# Reshaping a minibinder against the UvrC GIY-YIG domain

The target was the GIY-YIG domain of UvrABC system protein C from Salinispora tropica: ESPGVYRFRDGTGRVIYVGKARNLRNRLNSYFADPVNLHQRTRQMVFTAESVDWISVATEVEALQQEFTEIKQYDPRFNV

The starting design was a 94-residue minibinder: MPNYFDTDFSDWSLPELRKAAGQIIEAFIDEAIKLASAQGSTRANKDDFRALRDSFRDFNAAFDAGDAARAIAIMRKALDGLRRLKEQYRRVLQ

The predicted pose of the binder on its target:
Amino acid sequence: ESPGVYRFRDGTGRVIYVGKARNLRNRLNSYFADPVNLHQRTRQMVFTAESVDWISVATEVEALQQEFTEIKQYDPRFNV
Amino acid sequence: MPNYFDTDFSDWSLPELRKAAGQIIEAFIDEAIKLASAQGSTRANKDDFRALRDSFRDFNAAFDAGDAARAIAIMRKALDGLRRLKEQYRRVLQ
Repeated sequence: ESPGVYRFRDGTGRVIYVGKARNLRNRLNSYFADPVNLHQRTRQMVFTAESVDWISVATEVEALQQEFTEIKQYDPRFNV
Repeated sequence: MPNYFDTDFSDWSLPELRKAAGQIIEAFIDEAIKLASAQGSTRANKDDFRALRDSFRDFNAAFDAGDAARAIAIMRKALDGLRRLKEQYRRVLQ
């Protein structure tokens, strides 16, 4: 697919995690394909999430910049 | 993904079921993203996201318990959801 930035939100719509990916489809698959390999914090984030939304960008550099901006903006509780 | 819609899983081993379950989840995600994109959306439908999350949780519980019958039941529900997504996508293309 394309590089981009995605946001997991809780039931109130609050952004709880921001991530970037070279391929959004593959990244989303990694969260759900095999839970045995998920870190406990990531698993907790996935089970707290009620929605996901995303934006596509042209380059991985743009995805990194957008991710940084959104982490600063939202201060998501599951980002480290 | 193989044609799991018409497959009888009743004599499949747990490793075979786990592989199939993973493939079903991947197909579900692919279809949900494809549908959202076709509708001009950059958000997964909340009901689709919940179905995915619930299937993920339920598969893990069944496989941890070694419960093949439960895993098969969950796979059937996920496949029903996938069929619904494919139908919705077809309608968007009309």

The site combined a hydrophobic stretch, including target L28, F32, P35, V46 and F47, with a strand edge at target V52 and W54. Target R25, D34 and E50 added charges. The binder laid two helices across this surface, and the loop between them hydrogen-bonded to the strand.

None of these binders was made or tested, so all structures and outcomes are computed predictions. Each trial was compared with the parent, the best design up to that point.

## Trial 1: I33M

I33M left predicted binding about the same and was not kept. On the binder's first helix, isoleucine rested against target R25 and L28. The longer methionine also reached target L24 and W54, but the extra reach brought no clear benefit.

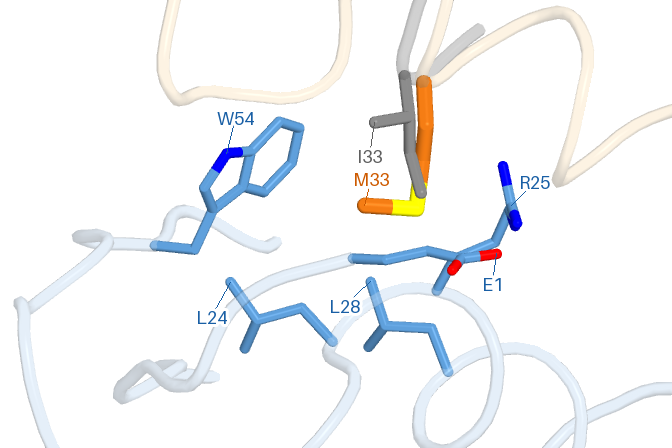
I33M, with the old side chain gray, the new one orange, and target L24, R25, L28 and W54 blue. In every panel, a dashed line is a polar contact in that particular model; the text counts only contacts that most of the models share.

## Trial 2: R18D, A44Y and L52M

Together, R18D, A44Y and L52M greatly underperformed in silico and were dropped. In the parent, binder R18 grazed target D34, binder L52 met target F32, and the binder's loop residue A44 paired its backbone with target V52. The variant could not be placed reliably. Tyrosine may have crowded the strand, or aspartate may have repelled target D34, but neither was tried alone.

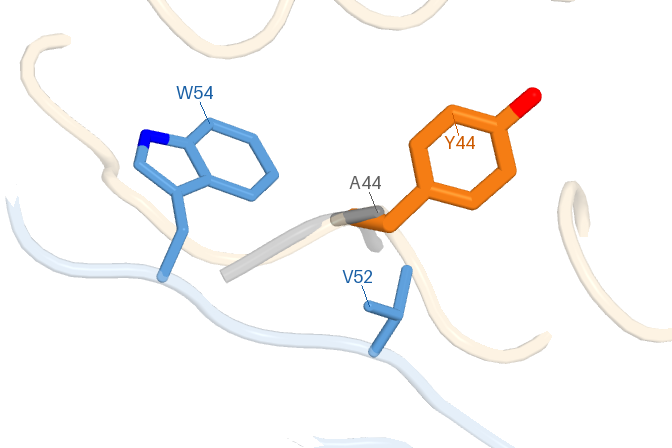
A44Y beside target V52 and W54.

## Trial 3: L52I and R57Y

Pairing L52I with R57Y on the second helix made little predicted difference, so the parent stayed. Isoleucine preserved the contact with target F32. Tyrosine kept arginine's contact with target F47, added target V46 and hydrogen-bonded to the backbone of target R43. Contacts lost along the binder's first helix may have offset these gains.

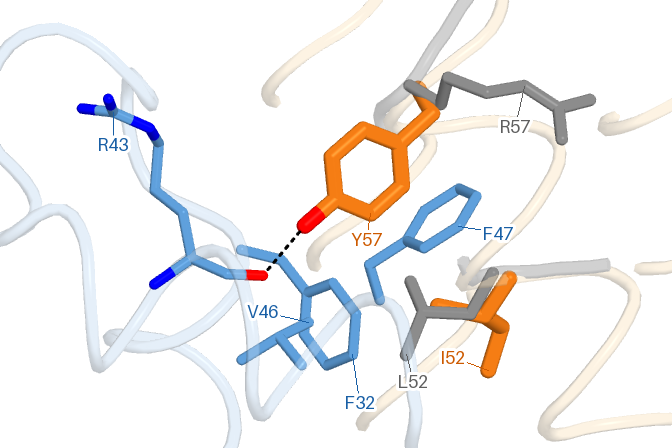
R57Y and L52I with target F32, R43, V46 and F47.

## Trial 4: F49M, R53N and R57L

The combination of F49M, R53N and R57L was predicted to impair binding severely and was discarded. Binder F49 had nestled among target F8, F32 and A49 through V52. Both arginines had leaned on target F47, and binder R53 had also formed a salt bridge with target E50. No dependable bound structure emerged, plausibly because the second helix lost aromatic packing and charge pairing at once.

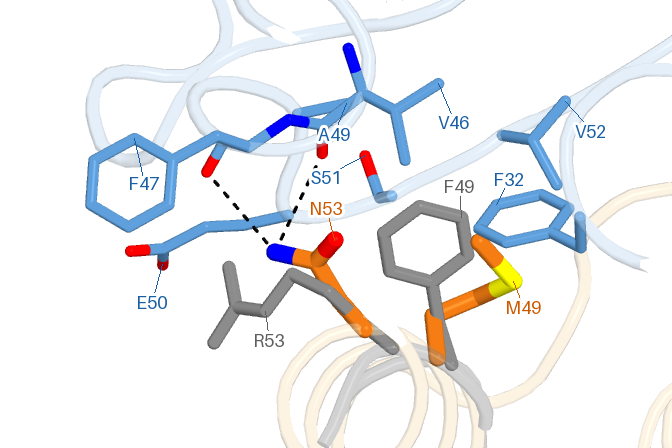
F49M and R53N with target F32, F47, A49, E50 and V52.

## Trial 5: S37E and F59L

With S37E and F59L, the design slightly outperformed the parent in silico, and both replacements were carried forward. Serine had made no lasting contact from the first helix, whereas glutamate formed a salt bridge with target R25, although it also approached the negative target E1. Binder D30 lost its own bridge to that arginine. On the second helix, neither side chain at binder position 59 engaged the target steadily. The source of the gain remained unclear.

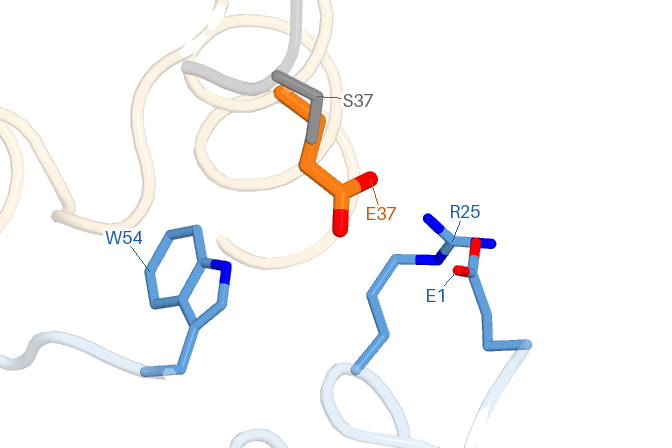
S37E near target E1, R25 and W54.

## Trial 6: R43F

The loop replacement R43F was predicted to impair binding and was rejected. Arginine had lain against target D53, while phenylalanine instead met the hydrophobic target L28, V52 and W54. The binder's first helix lost contacts with target N29 and W54, suggesting that making room for the ring disturbed its neighbors.

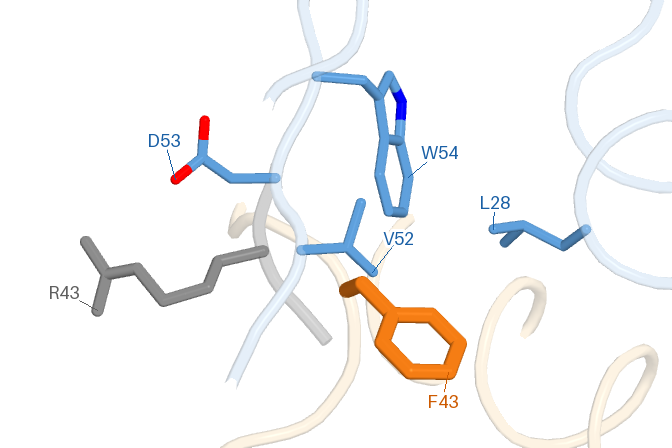
R43F among target L28, V52, D53 and W54.

## Trial 7: D30S

D30S performed much like the parent in silico and was set aside. Aspartate had hydrogen-bonded to target N29 from the first helix, and serine bonded to the same residue through its backbone. The carboxylate appeared dispensable here.

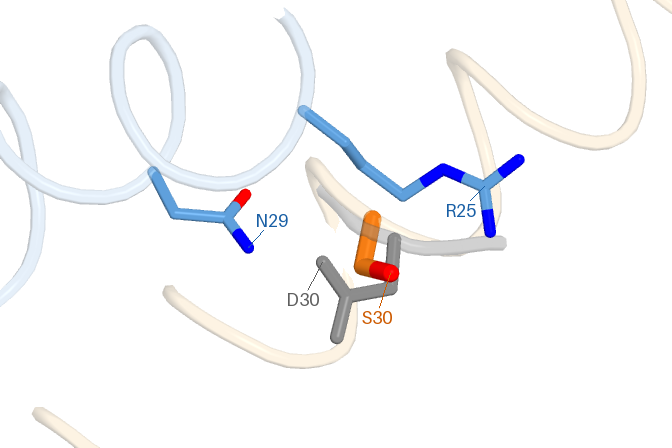
D30S beside target R25 and N29.

## Trial 8: F49I

After F49I, predicted binding was about level, and the parent remained. The smaller side chain gave up target F8, F32 and A49 but still covered target E50, S51 and V52. Hydrophobic packing along the strand may have been enough, perhaps helped by new contacts elsewhere.

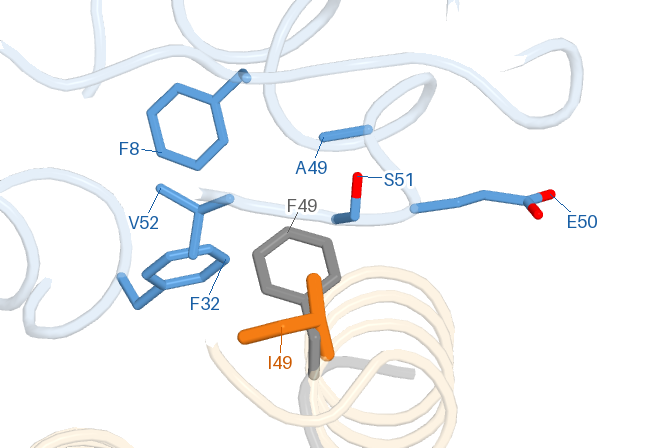
F49I with target F8, F32 and A49 through V52.

## Trial 9: R43H

R43H had no clear effect on predicted binding and was not adopted. Like arginine, histidine rested on target D53. Set beside the phenylalanine result, this suggested that a polar side chain staying in that spot mattered more to the loop than a full positive charge.

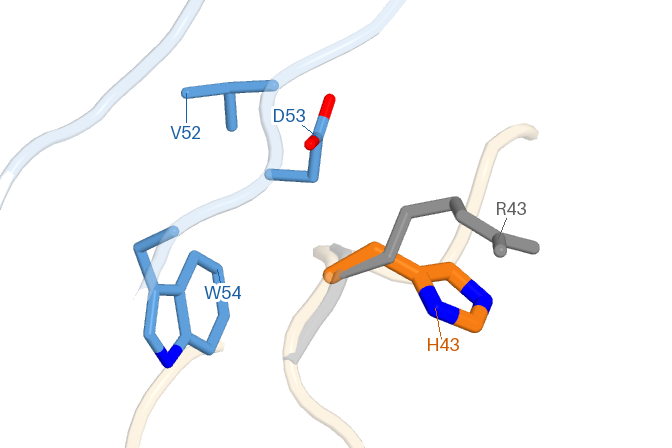
R43H beside target V52, D53 and W54.

## Trial 10: E26M, K46E and N60S

E26M, K46E and N60S were jointly predicted to improve binding, and all three entered the parent. On the binder's first helix, position 26 shifted from target N29 to target A33. On the second, glutamate only skimmed target E50 and S51, where lysine had packed against the latter. Serine kept asparagine's contact with target P35 and added a hydrogen bond to its backbone.

Binder D30 also regained its salt bridge with target R25, and binder F63 reached target V36. A short hydroxyl side chain may let the helix sit closer to this target loop, but no replacement could be credited separately.

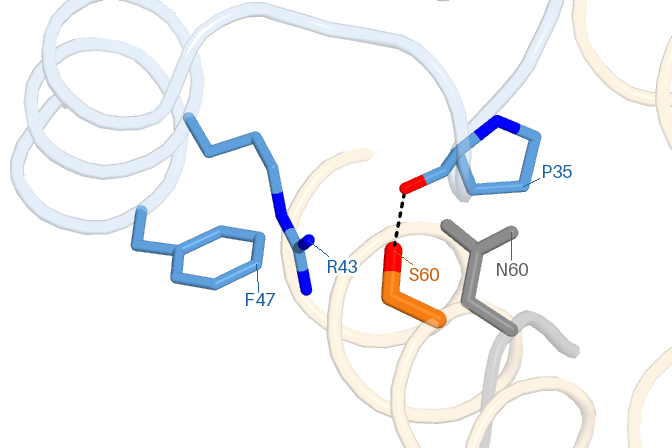
N60S with target P35, R43 and F47.

## Trial 11: L59W

L59W underperformed in silico, so leucine stayed. Tryptophan pressed against target P35, which leucine had only brushed. However, binder S60 lost its hydrogen bond to that proline's backbone, and binder R50 lost its salt bridge with target E50. The bulky ring may have nudged the second helix out of place.

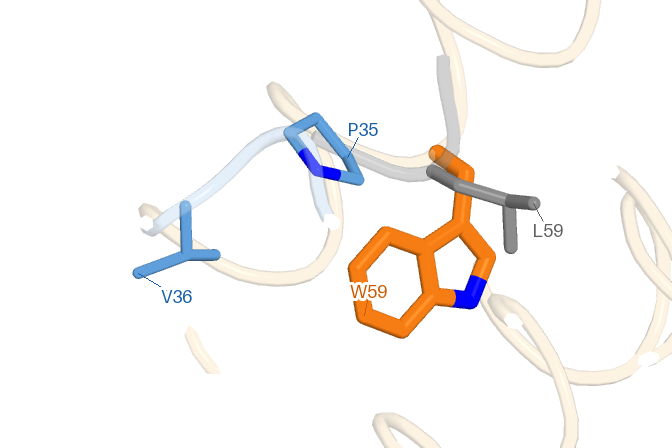
L59W beside target P35 and V36.

## Trial 12: R57W

Predicted binding hardly moved with R57W, which was not retained. Arginine had touched target F47, and tryptophan spread onto target P35, R43 and V46 as well. As in the trial with tyrosine here, broader local packing came with losses on the binder's first helix, suggesting a trade between the helices.

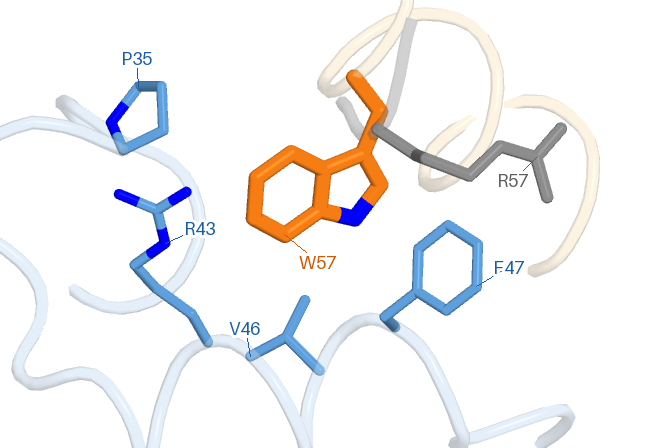
R57W against target P35, R43, V46 and F47.

## Trial 13: R18Y

R18Y was predicted to impair binding slightly and was left behind. From the first helix, arginine had formed a salt bridge with target D34 and touched target V36. Tyrosine added packing on target P35 but offered the aspartate only a hydrogen bond. A positive charge seemed the better partner for this acidic loop residue.

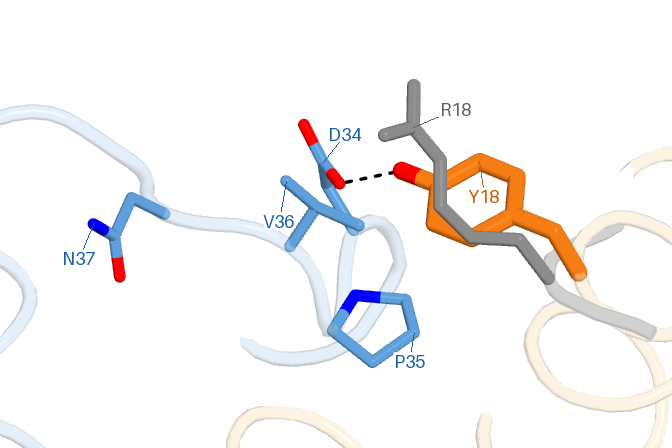
R18Y near target D34, P35, V36 and N37.

## Trial 14: I33D

I33D underperformed by a wide margin in silico and was discarded. In this parent, isoleucine lay against target R25, L28 and W54. With aspartate, the complex could not be modelled convincingly. Burying a carboxylate beside leucine and tryptophan probably cost more than the nearby arginine could repay.

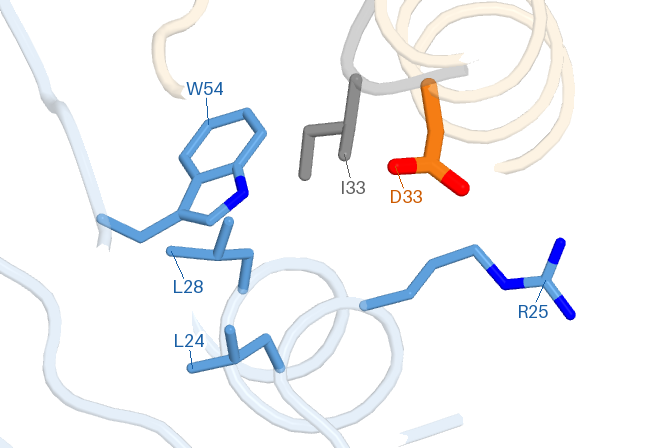
I33D with target L24, R25, L28 and W54.

## Trial 15: I33W

I33W roughly matched the parent in silico, and isoleucine stayed. Tryptophan held the same contacts and added target L24, much as methionine had. This patch appeared to need a hydrophobic partner while being flexible about its size.

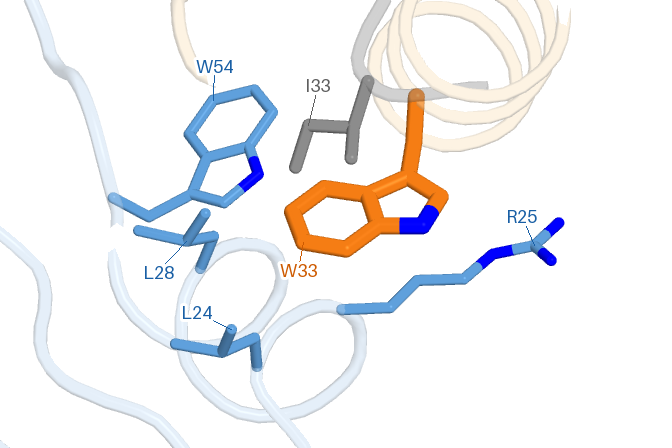
I33W with target L24, R25, L28 and W54.

## Trial 16: T42V

T42V was predicted to impair binding sharply and was dropped. Valine preserved both the loop's backbone hydrogen bond and its packing with target W54, so the local contacts did not explain the result. Farther off, the first helix lost contacts with target R25, L28 and V36, and binder R43 approached the positive target R9. Valine resembles threonine in shape but lacks its hydroxyl, which may have helped organize the loop.

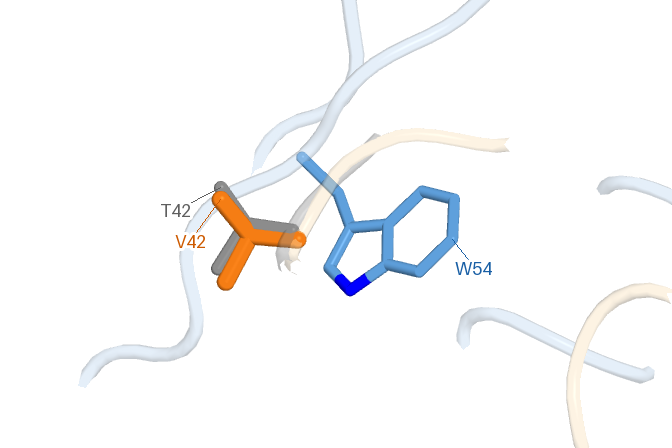
T42V beside target W54.

## Trial 17: I29M

I29M strongly outperformed the parent in silico and was carried forward. From the first helix, isoleucine had touched target N29 and F32, and methionine extended this to target L28. Binder D30 also settled against target N29, while binder T42 gained a hydrogen bond to the backbone of target W54 and binder A44 packed against that residue. The flexible, unbranched side chain probably fitted the target helix better, helping the binder's helix and loop seat together.

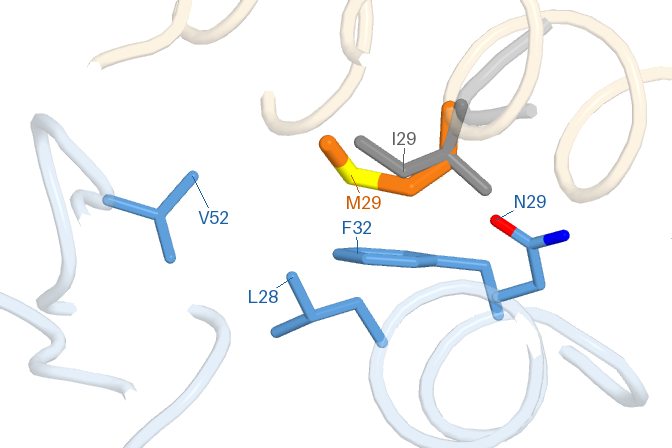
I29M among target L28, N29, F32 and V52.

## Trial 18: D30S and E46R

Combining D30S with E46R was about neutral for predicted binding, and neither was kept. Serine still touched target R25 and kept a backbone hydrogen bond to target N29, but lost aspartate's salt bridge and side-chain hydrogen bond. Binder position 46 left target S51 and bonded to the backbone of target G11. These effects may have been small or may have cancelled.

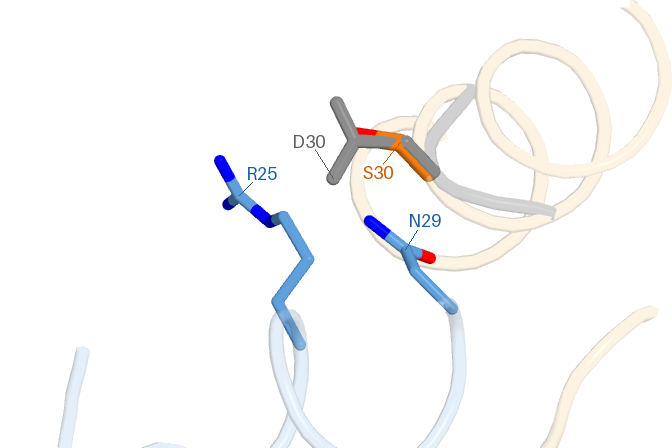
D30S with target R25 and N29.

## Trial 19: D30E and E37Q

D30E and E37Q together came out about even in silico, leaving the parent in place. The longer acid kept hydrogen bonding to target N29 but lost the salt bridge with target R25. Glutamine only grazed target R25 and W54, where glutamate had rested on the tryptophan. Both binder positions seemed tolerant of similar polar side chains.

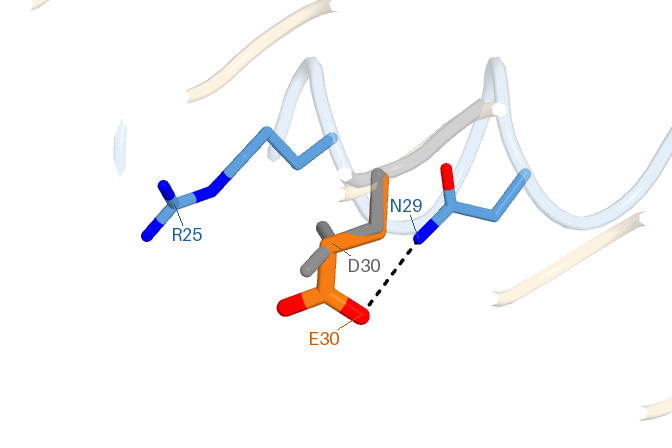
D30E with target R25 and N29.

## The resulting design

The best design came from trial 17 and carried E26M, I29M, S37E, K46E, F59L and N60S. It far outperformed the starting design in silico, and its interface was predicted with confidence.

Its sequence was: MPNYFDTDFSDWSLPELRKAAGQIIMAFMDEAIKLAEAQGSTRANEDDFRALRDSFRDLSAAFDAGDAARAIAIMRKALDGLRRLKEQYRRVLQ

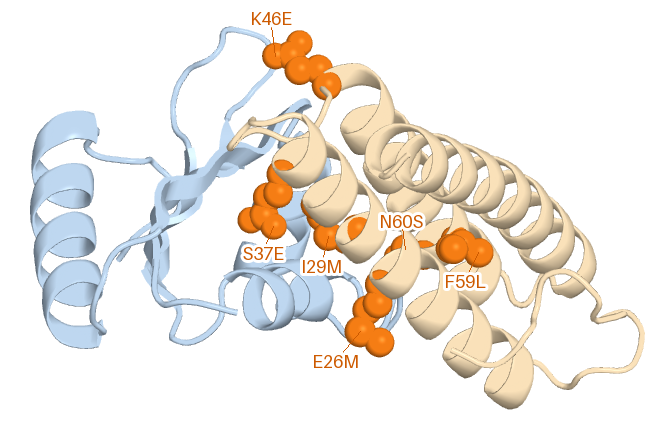
The whole final complex, with the target pale blue, the binder pale orange and side chains that differ from the start as orange spheres.

## What this target wants from a binder

On the binder's first helix, the predictions favored hydrophobic side chains facing target L28, F32 and W54. Methionine at binder position 29 gave the only gain traceable to a single replacement. Position 33 accepted isoleucine, methionine or tryptophan, but not aspartate. Arginine was mildly preferred to tyrosine at position 18, opposite target D34, while position 30 tolerated several polar residues.

In the binder's loop, the best model paired the backbones of T42 and A44 with the target strand. The predictions strongly favored threonine over valine at binder position 42, and preferred arginine or histidine to phenylalanine at 43.

On the second helix, binder F49, L52 and F56 covered target F32 and its surroundings, although isoleucine also served at 49. Binder R50 and R53 paired with target E50, and binder S60, part of a favorable combination, bonded to the backbone of target P35.

The predictions argued against tryptophan at binder position 59 and against changing F49, R53 and R57 together to methionine, asparagine and leucine. They also disfavored the combination of R18D, A44Y and L52M. More generally, they did not reward bulk for its own sake: large aromatic replacements often touched more of the target without improving predicted binding.